# Antibody variants against a bacterial DUF6998 domain-containing protein

The target is a bacterial DUF6998 domain-containing protein: MPSTAELVQGLYEIVAELEALYPGRPFTPDGHLVGSIGETLVAERYGLKLMPPSTKGYDAIDQIGRKVEIKCTQGKSVAFRHEPEWCIVVKLLRTGDIEEVYHGPGGPVWALVSHKPLPSNGQYQVSLSKLVALAASD

The starting antibody Fv, numbered sequentially along its heavy (H:) and light (L:) chains, is: VH: EVQLVESGGGLVQPGGSLRLSCAASGFTFSSHNMTWVRQAPGKGLEWVSYISRVLSNTYYADSVKGRFTISRDNSKNTLYLQMNSLRAEDTAVYYCARVVLGEYGFSFDVWGQGTLVTVSS VL: DIQMTQSPSSLSASVGDRVTITCQASQDVDLKLNWYQQKPGKAPKLLIYDASTLQTGVPSRFSGSGSGTDFTFTISSLQPEDIATYYCQQTYKFPWTFGQGTKVEIK

Structure prediction before any mutation:
Amino acid sequence: MPSTAELVQGLYEIVAELEALYPGRPFTPDGHLVGSIGETLVAERYGLKLMPPSTKGYDAIDQIGRKVEIKCTQGKSVAFRHEPEWCIVVKLLRTGDIEEVYHGPGGPVWALVSHKPLPSNGQYQVSLSKLVALAASD
Amino acid sequence: EVQLVESGGGLVQPGGSLRLSCAASGFTFSSHNMTWVRQAPGKGLEWVSYISRVLSNTYYADSVKGRFTISRDNSKNTLYLQMNSLRAEDTAVYYCARVVLGEYGFSFDVWGQGTLVTVSS
Amino acid sequence: DIQMTQSPSSLSASVGDRVTITCQASQDVDLKLNWYQQKPGKAPKLLIYDASTLQTGVPSRFSGSGSGTDFTFTISSLQPEDIATYYCQQTYKFPWTFGQGTKVEIK
Repeated sequence: MPSTAELVQGLYEIVAELEALYPGRPFTPDGHLVGSIGETLVAERYGLKLMPPSTKGYDAIDQIGRKVEIKCTQGKSVAFRHEPEWCIVVKLLRTGDIEEVYHGPGGPVWALVSHKPLPSNGQYQVSLSKLVALAASD
Repeated sequence: EVQLVESGGGLVQPGGSLRLSCAASGFTFSSHNMTWVRQAPGKGLEWVSYISRVLSNTYYADSVKGRFTISRDNSKNTLYLQMNSLRAEDTAVYYCARVVLGEYGFSFDVWGQGTLVTVSS
Repeated sequence: DIQMTQSPSSLSASVGDRVTITCQASQDVDLKLNWYQQKPGKAPKLLIYDASTLQTGVPSRFSGSGSGTDFTFTISSLQPEDIATYYCQQTYKFPWTFGQGTKVEIK
């Protein structure tokens, strides 16, 4: 039975094959697909229990009952609408692997942006580089 | 140890056929994409053919299209190249290689030592 | 098809010298550019993929840079064991193509 990571790797190999057939046209997954990939890969790696998709405010519960918000990106930043209790931020690689950027309490992350005026879309952007720096200071 | 070993090369007359084999060991063969690359004596590298692990899609250089067939047998951990209607310009060392995807593109991370095919009267 | 042109075709340098090889693609290949080393009588070996990422186990004196159509491969301090022919390769578009190779020799 292939793992989720093996399936994601296969997906990105098909994407790369399509790009080699139609150069210059992006076939990169985005939106809901990347979000679901991130949630499932993170839940498997960290032993989390995923919540139903309808759950508001968090994505999973860890083994000691903390509410975990999962952010996954192929880019340079992630967005938060509110302070998470606990958060895990990862970068999704085309190998089907994830690179941990931040794993810890939500408060320090929220403090990076909570003093700023509310963006027009209600979402504060936090750069991965700031999250890496925050993780290293702990 | 990850290893690829080619066999089946030799001397053949123009118009003839050969089947090359590439035996894989030290990794899960069925989980990897594979390719053939050739090198004529004293010349550079030329990509010949590729087979994906997903759906076993096959691709060929124009110089061999219609004459060569890449295939794999995952139960035997073996990659094949069936070469038909051979020509003098097909004379080369033939390498098999494992294909992997990085952040951006494919690359060939493990190579066999090659098998010589000589097409001559 | 995408033509890959290496410069120079050959070079001689002394141990410890910095060696630079260029590779030019006839079309944009993004970062989908690899460098291989082939020692005399041996199979090629992957050194660099994605233009600048060093393959596991490859000494840090090897590096790559560039994007699009212009790429550079560098050996920061040439060693005797680096005598080889070096090839760039694009995997942006089928058919995948190699440069003609650059032969590196020690003076």

All structures here are computed, and the binding effects estimated from them have not been tested by experiment.

## The target helix and its flanking loops

Variant 1 combines H:R53F and H:F106H, and its predicted binding is far weaker than that of the starting design. H:R53 originally forms a salt bridge with target E13 and a hydrogen bond to the backbone of target E6, while H:F106 rests against target A16. Phenylalanine can make neither polar interaction, a plausible cost, but the variant cannot be placed reliably on the target. The starting design remains the incumbent, the best so far and the basis for the next variant.

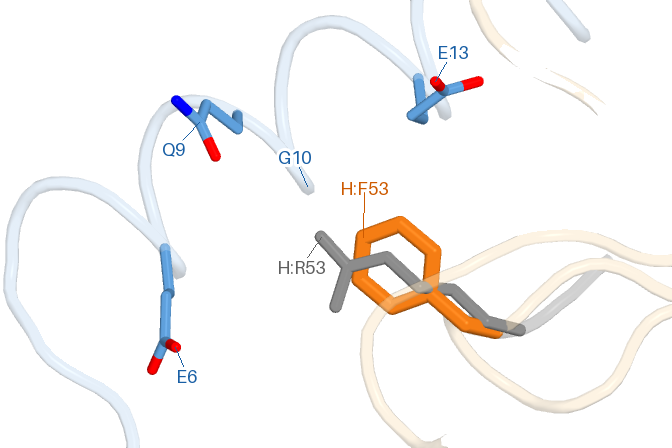
H:R53F is shown with the old side chain in gray, the new one in orange, and target E6, Q9, G10 and E13 in blue. These views use one predicted model apiece and draw its polar contacts as dashes; some don't hold up in repeat predictions, and the text doesn't count them.

Variant 2, with H:R53A, L:Y92E and L:F94S, is expected to reduce affinity sharply. In the incumbent, L:Y92 lies against target P23 and hydrogen-bonds to the backbone of target G24, and L:F94 covers target A20. No dependable binding geometry emerges. Losing both rings and the arginine probably removes support along much of the site, although their individual costs cannot be separated.

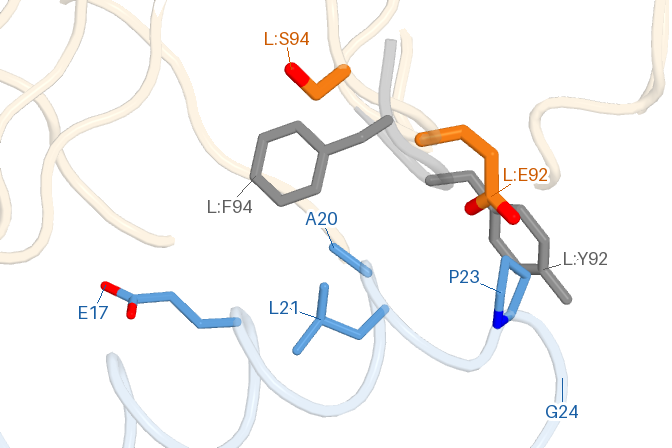
L:Y92E and L:F94S appear with target E17, A20, L21, P23 and G24.

In variant 3, H:F29L, H:N57S and H:F106L leave predicted binding about the same. Heavy position 29 has no stable target contact with either residue, and H:S57 preserves the asparagine's hydrogen bond to target E17. H:L106 gives up the packing against target A16, and H:R53 loses its bond to target E6. These losses appear tolerable here, but the mutations are not retained.

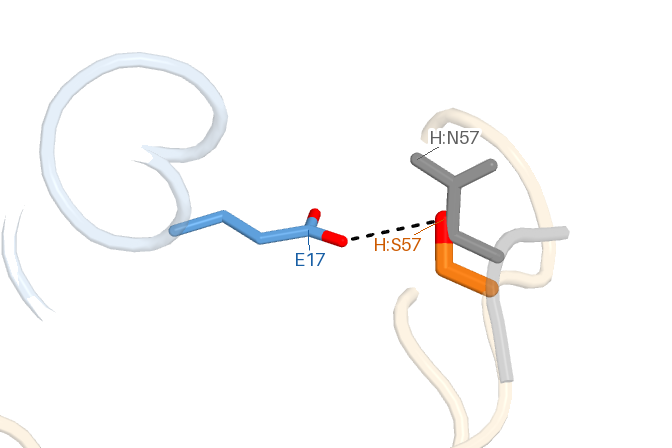
H:N57S is shown beside target E17.

## CDR-H3, the light chain and neighboring contacts

Variant 4 introduces H:N57S, H:G102E and L:K32Y and is a better predicted binder. It becomes the incumbent. L:Y32 exchanges the lysine's salt bridge with target E19 for a hydrogen bond to target R94. H:S57 keeps the bond to target E17, and H:E102 only grazes target T95, much as glycine did. H:L101 shifts its packing from target A16 to T95, while H:R53 loses its bond to target E6. Removing a positive charge near target R94 may help, though no mutation is tested alone.

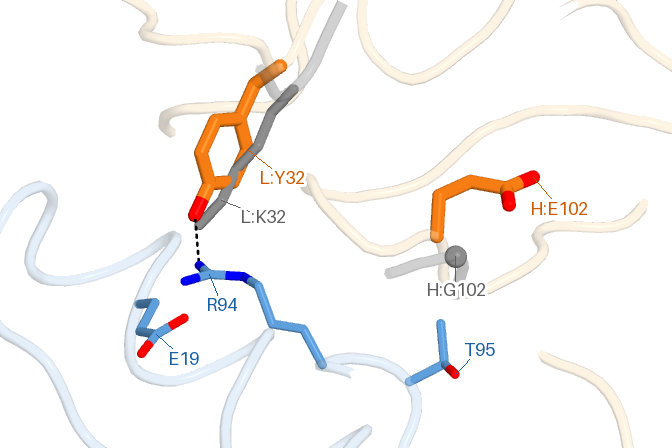
L:K32Y and H:G102E are drawn with target E19, R94 and T95.

Variant 5 adds H:E102T and H:E103L, with no appreciable change in expected affinity. H:T102 remains at the fringe of target T95, and heavy position 103 trades packing against target R94 for packing against target L93. This part of CDR-H3 seems not to need its negative charges. The incumbent stands.

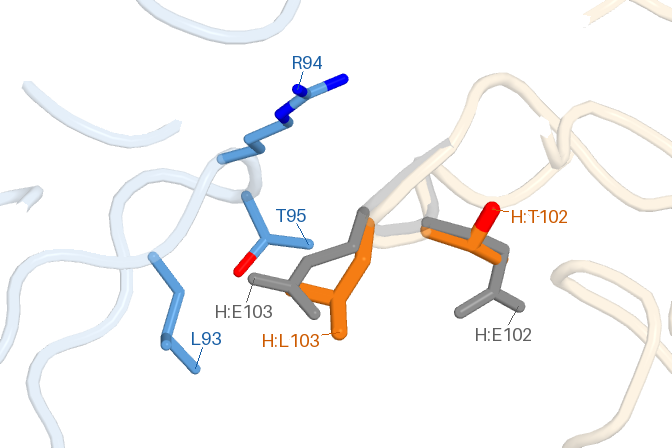
H:E103L and H:E102T are shown with target L93, R94 and T95.

The combination of H:Y59P, H:L101I and L:F94L in variant 6 is predicted to impair binding severely. In the incumbent, H:Y59 hydrogen-bonds to target E17 and lies against E17 and L21, and H:L101 contacts target Y12, E13 and T95. L:F94 covers target A20 and L21 and shares a backbone hydrogen bond with A20. The new contacts are uncertain because the complex is poorly defined. Proline lacks the tyrosine's hydroxyl and aromatic surface and may distort the backbone, but either accompanying mutation could contribute.

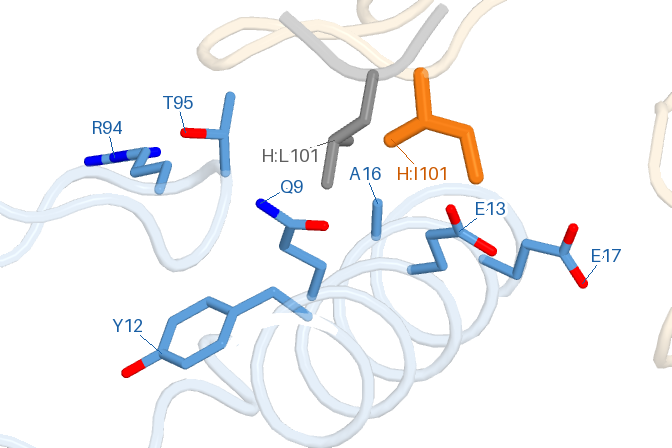
H:L101I appears among target residues including Y12, E13, A16 and T95.

With L:Y32K and L:Y92R, variant 7 is a poorer predicted binder. The restored lysine loses the hydrogen bond to target R94 and only brushes target E19, without recovering the original salt bridge. L:R92 still meets target P23 but no longer bonds to the G24 backbone. H:L101 also moves from target T95 back to A16. Neutral tyrosines appear to suit this edge better than the pair of positive side chains.

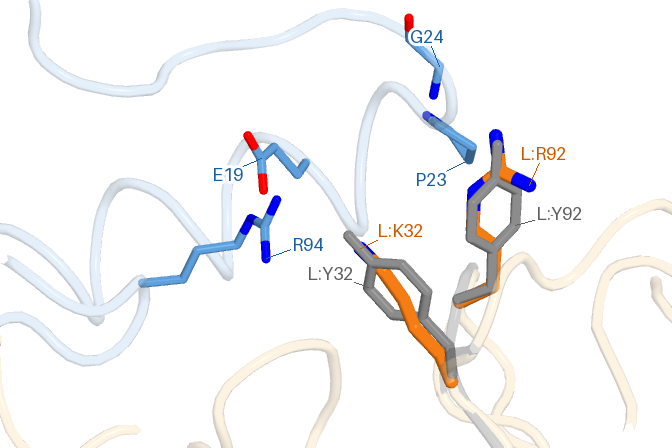
L:Y92R and L:Y32K are drawn with target E19, P23, G24 and R94.

Variant 8 pairs H:N33S with H:L101F, and predicted binding is much weaker. Heavy position 33 stays in marginal contact with target E13. H:F101 retains target Y12 and E13, leaves T95, and reaches Q9, A16 and R94. New hydrogen bonds link H:S52 to target E17 and H:E103 to the target R94 backbone, but H:V54, H:Y59 and H:Y104 lose packing against target G10, L21 and R94, respectively. The bulkier ring may gain its contacts by displacing its neighbors.

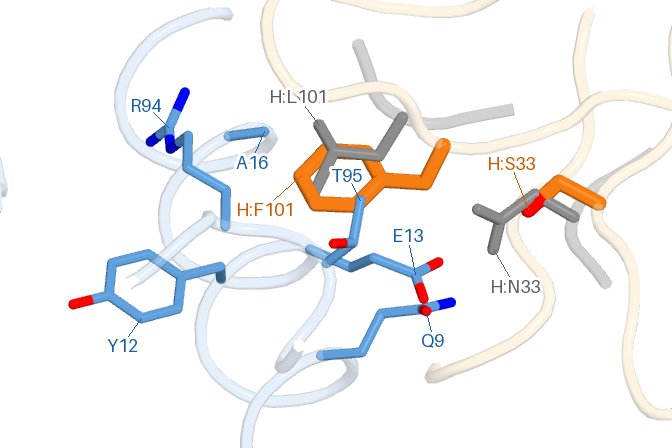
H:L101F and H:N33S are shown with target Q9, Y12, E13, A16, R94 and T95.

Variant 9 carries H:Y59W, H:L101E and L:Y92S and is expected to reduce affinity greatly. Its position on the target is unresolved, so any explanation rests on the old contacts. H:E101 would put a negative charge where leucine lies against target Y12 and the acidic E13. The other mutations remove the tyrosines that hydrogen-bond to target E17 and G24.

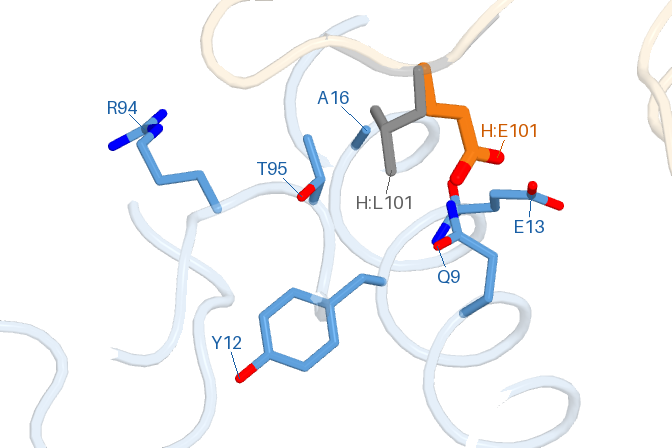
H:L101E, with the variant overlaid on the earlier design's pose, appears among target residues including Y12, E13 and T95.

## Around target E17 and the L93–T95 segment

In variant 10, H:S52G and H:E103Q together are predicted to improve binding, and both pass into the new incumbent. Heavy position 52 only skirts target E17 before and after, while H:Q103 replaces packing against target R94 with glancing contacts along L93–T95. The gains lie elsewhere: H:Y50 now rests against target E17 and hydrogen-bonds to it, and H:R53 regains the target E6 backbone. Glycine may let CDR-H2 settle against the helix, although its effect cannot be separated from the glutamine's.

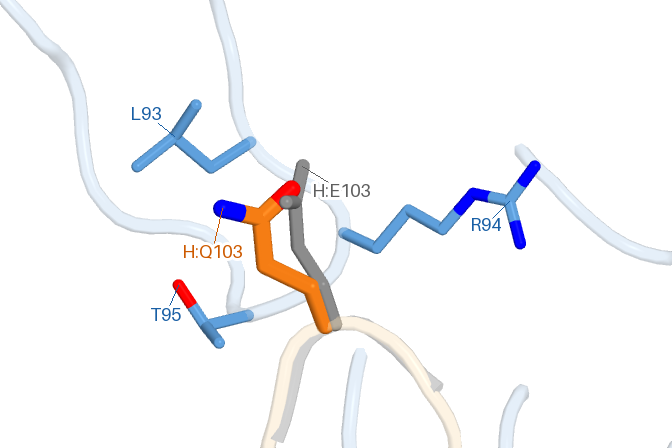
H:E103Q is drawn with target L93, R94 and T95.

Variant 11, bearing H:E102M and H:S107V, is roughly level with the incumbent in predicted binding and is not kept. Methionine, like glutamate, only brushes target T95, and neither residue at heavy position 107 engages the target steadily. Gains elsewhere, including a hydrogen bond from L:Y32 to target R94, may offset the lost packing of H:R53 against target E13 and of H:Y104 against target R94.

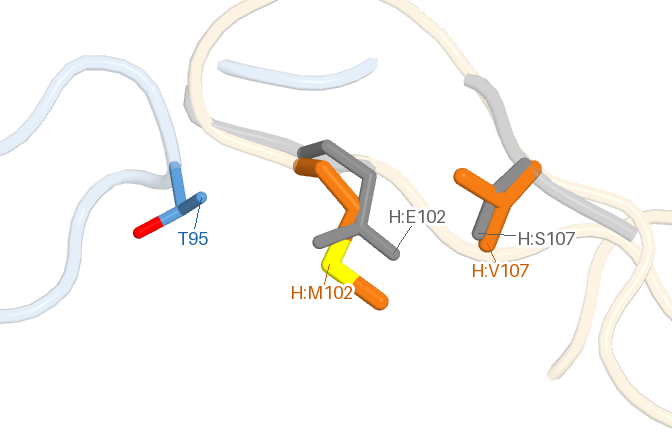
H:E102M and H:S107V appear with target T95.

Variant 12 joins H:S30R to the reversions H:E102G and H:Q103E, and its predicted binding is weaker. Heavy position 30 still makes no lasting contact. H:G102 lies loosely by target R94 and T95, and H:E103 gains packing and a backbone hydrogen bond with R94. However, H:L101 trades target T95 for A16, and H:R53 loses packing against target E13. The original CDR-H3 sequence may seat the loop less well, though the contacts give no clear cause.

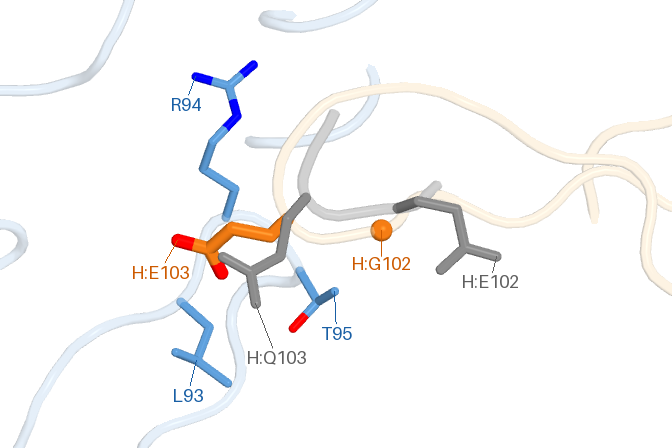
H:Q103E and H:E102G are shown with target L93, R94 and T95.

## Aromatic side chains along the helix and loops

H:L101F and L:F94I make variant 13 a poorer predicted binder. H:F101 keeps the leucine's contacts and adds target A16. L:I94 preserves the backbone bond and packing with target A20 but no longer reaches L21. Although other hydrogen bonds appear, H:Y50 disengages from target E17 and H:R53 from target E6. As in variant 8, H:F101 accompanies losses in CDR-H2, suggesting that the ring is too large for this site.

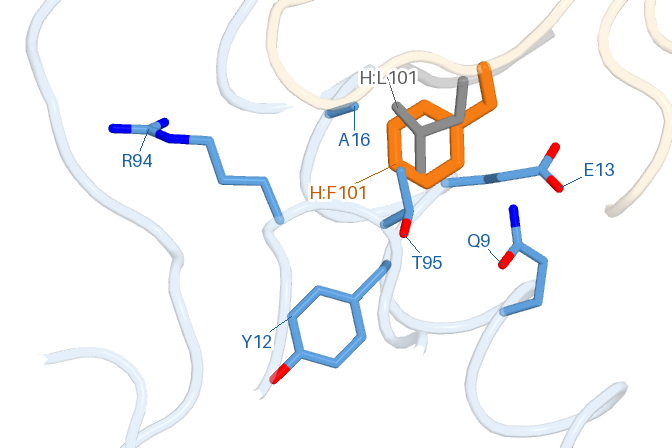
H:L101F is drawn among target Q9, Y12, E13, A16, R94 and T95.

For variant 14, with H:Y50P and L:Y32R, predicted binding is far weaker. Proline abandons the tyrosine's hydrogen bond and packing with target E17, and H:V54 loses target G10 and I14. Where L:Y32 lightly touched target E19 and R94, arginine brings a positive charge close to R94. Both charge repulsion and a disturbed CDR-H2 are plausible causes, apparently outweighing a new bond from H:N33 to target E17.

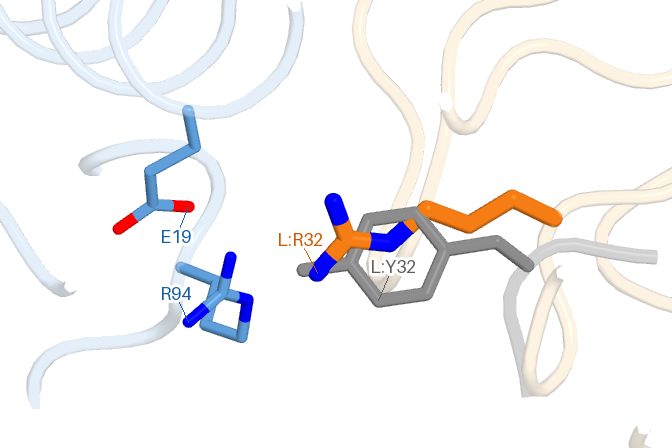
L:Y32R appears with target E19 and R94.

Variant 15 combines H:Y104G, H:F106L and L:Y92R and is predicted to impair binding. The heavy-chain mutations remove aromatic packing against target R94 and A16, respectively. L:R92 again keeps target P23 but loses G24, and H:Y50 loses its hydrogen bond to target E17. Because H:F106L is tolerated in variant 3, the other mutations are likelier causes, though the backgrounds differ.

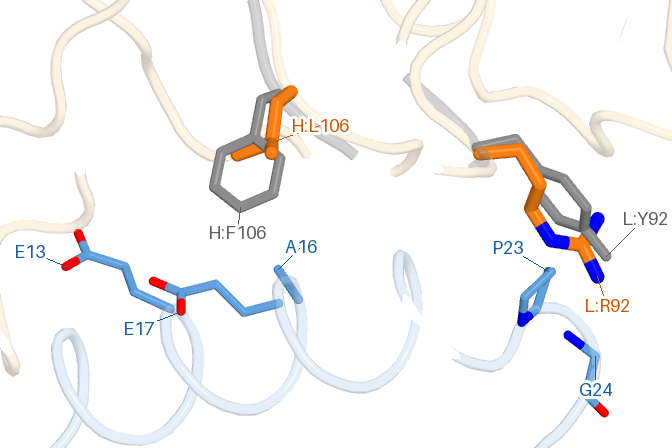
L:Y92R and H:F106L are shown with target E13, A16, E17, P23 and G24.

In variant 16, H:E102G, H:Q103E and L:Y92R are expected to reduce affinity. H:G102 only grazes target R94, while H:E103 meets target L93 and R94 and bonds to the R94 backbone. H:Y104 exchanges its packing against target R94 for a backbone hydrogen bond. Familiar losses recur: L:R92 lacks the bond to target G24, H:L101 leaves target T95, and H:R53 loses packing against target E13. Extra hydrogen bonds to target R94 do not seem to compensate.

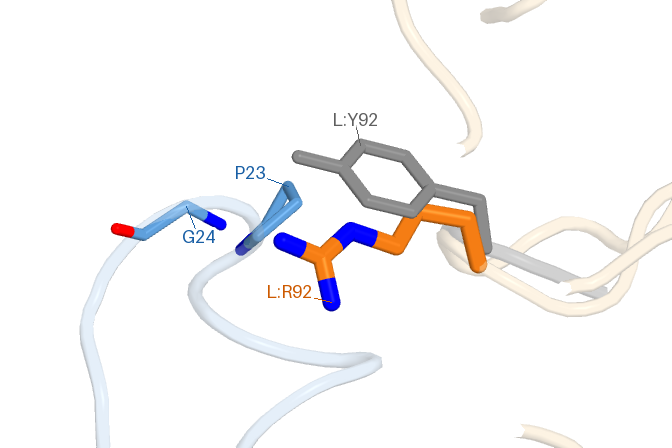
L:Y92R is drawn beside target P23 and G24.

Variant 17, carrying H:Y59L and H:F106L, is a much poorer predicted binder. Neither leucine holds a stable contact, so the tyrosine's hydrogen bond to target E17 and its packing against E17 and L21 disappear, along with the phenylalanine's contact with target A16. Given variant 3, losing H:Y59 probably accounts for more of the decline.

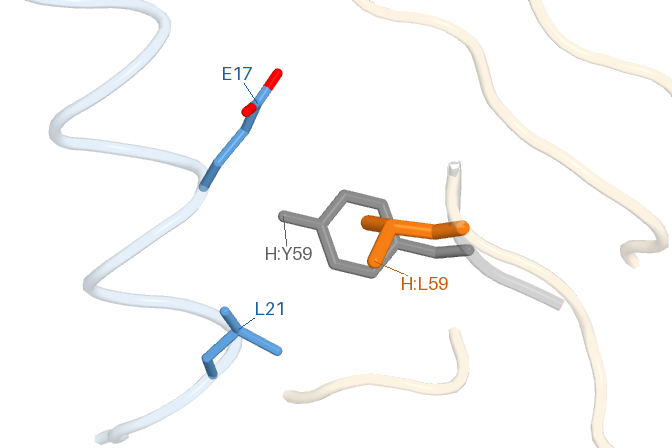
H:Y59L appears with target E17 and L21.

## The whole interface

Variant 10 is the best design overall, with far stronger predicted binding than the starting antibody and an interface modeled with moderate confidence. It carries H:S52G, H:N57S, H:G102E, H:E103Q and L:K32Y.

Its sequence is: VH: EVQLVESGGGLVQPGGSLRLSCAASGFTFSSHNMTWVRQAPGKGLEWVSYIGRVLSSTYYADSVKGRFTISRDNSKNTLYLQMNSLRAEDTAVYYCARVVLEQYGFSFDVWGQGTLVTVSS VL: DIQMTQSPSSLSASVGDRVTITCQASQDVDLYLNWYQQKPGKAPKLLIYDASTLQTGVPSRFSGSGSGTDFTFTISSLQPEDIATYYCQQTYKFPWTFGQGTKVEIK

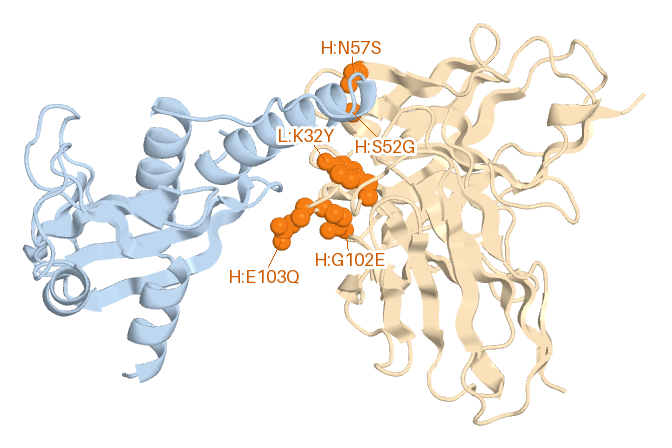
The final complex shows the target in pale blue, the binder in pale orange, and side chains that differ from the start as orange spheres.

The predictions favor a binder that follows the target helix and holds the loops beside it, although every preference is inferred from combined mutations. On the helix, they favor a positive H:R53 opposite target E13 and hydroxyl groups from H:Y50, H:S57 and H:Y59 around target E17. Nonpolar packing comes from H:V54 and H:L55 near target I14, a medium-sized H:L101 against target Y12, E13 and T95, and an aromatic L:F94 over target A20 and L21.

At the loops, the favored design uses L:Y92 for both packing and hydrogen bonding at target P23–G24, with H:Y104 and a neutral L:Y32 near target R94. Heavy positions 102, 103 and 106 tolerate some substitution, although both variants restoring H:G102 with H:E103 are poorer predicted binders.

The predictions argue against proline at heavy positions 50 and 59, against replacing H:R53, H:Y59 or L:Y92, against a bulky ring or an acid at heavy position 101, and against positive charge at light position 32. They favor keeping these helix and loop contacts together over enlarging the reach of any single side chain.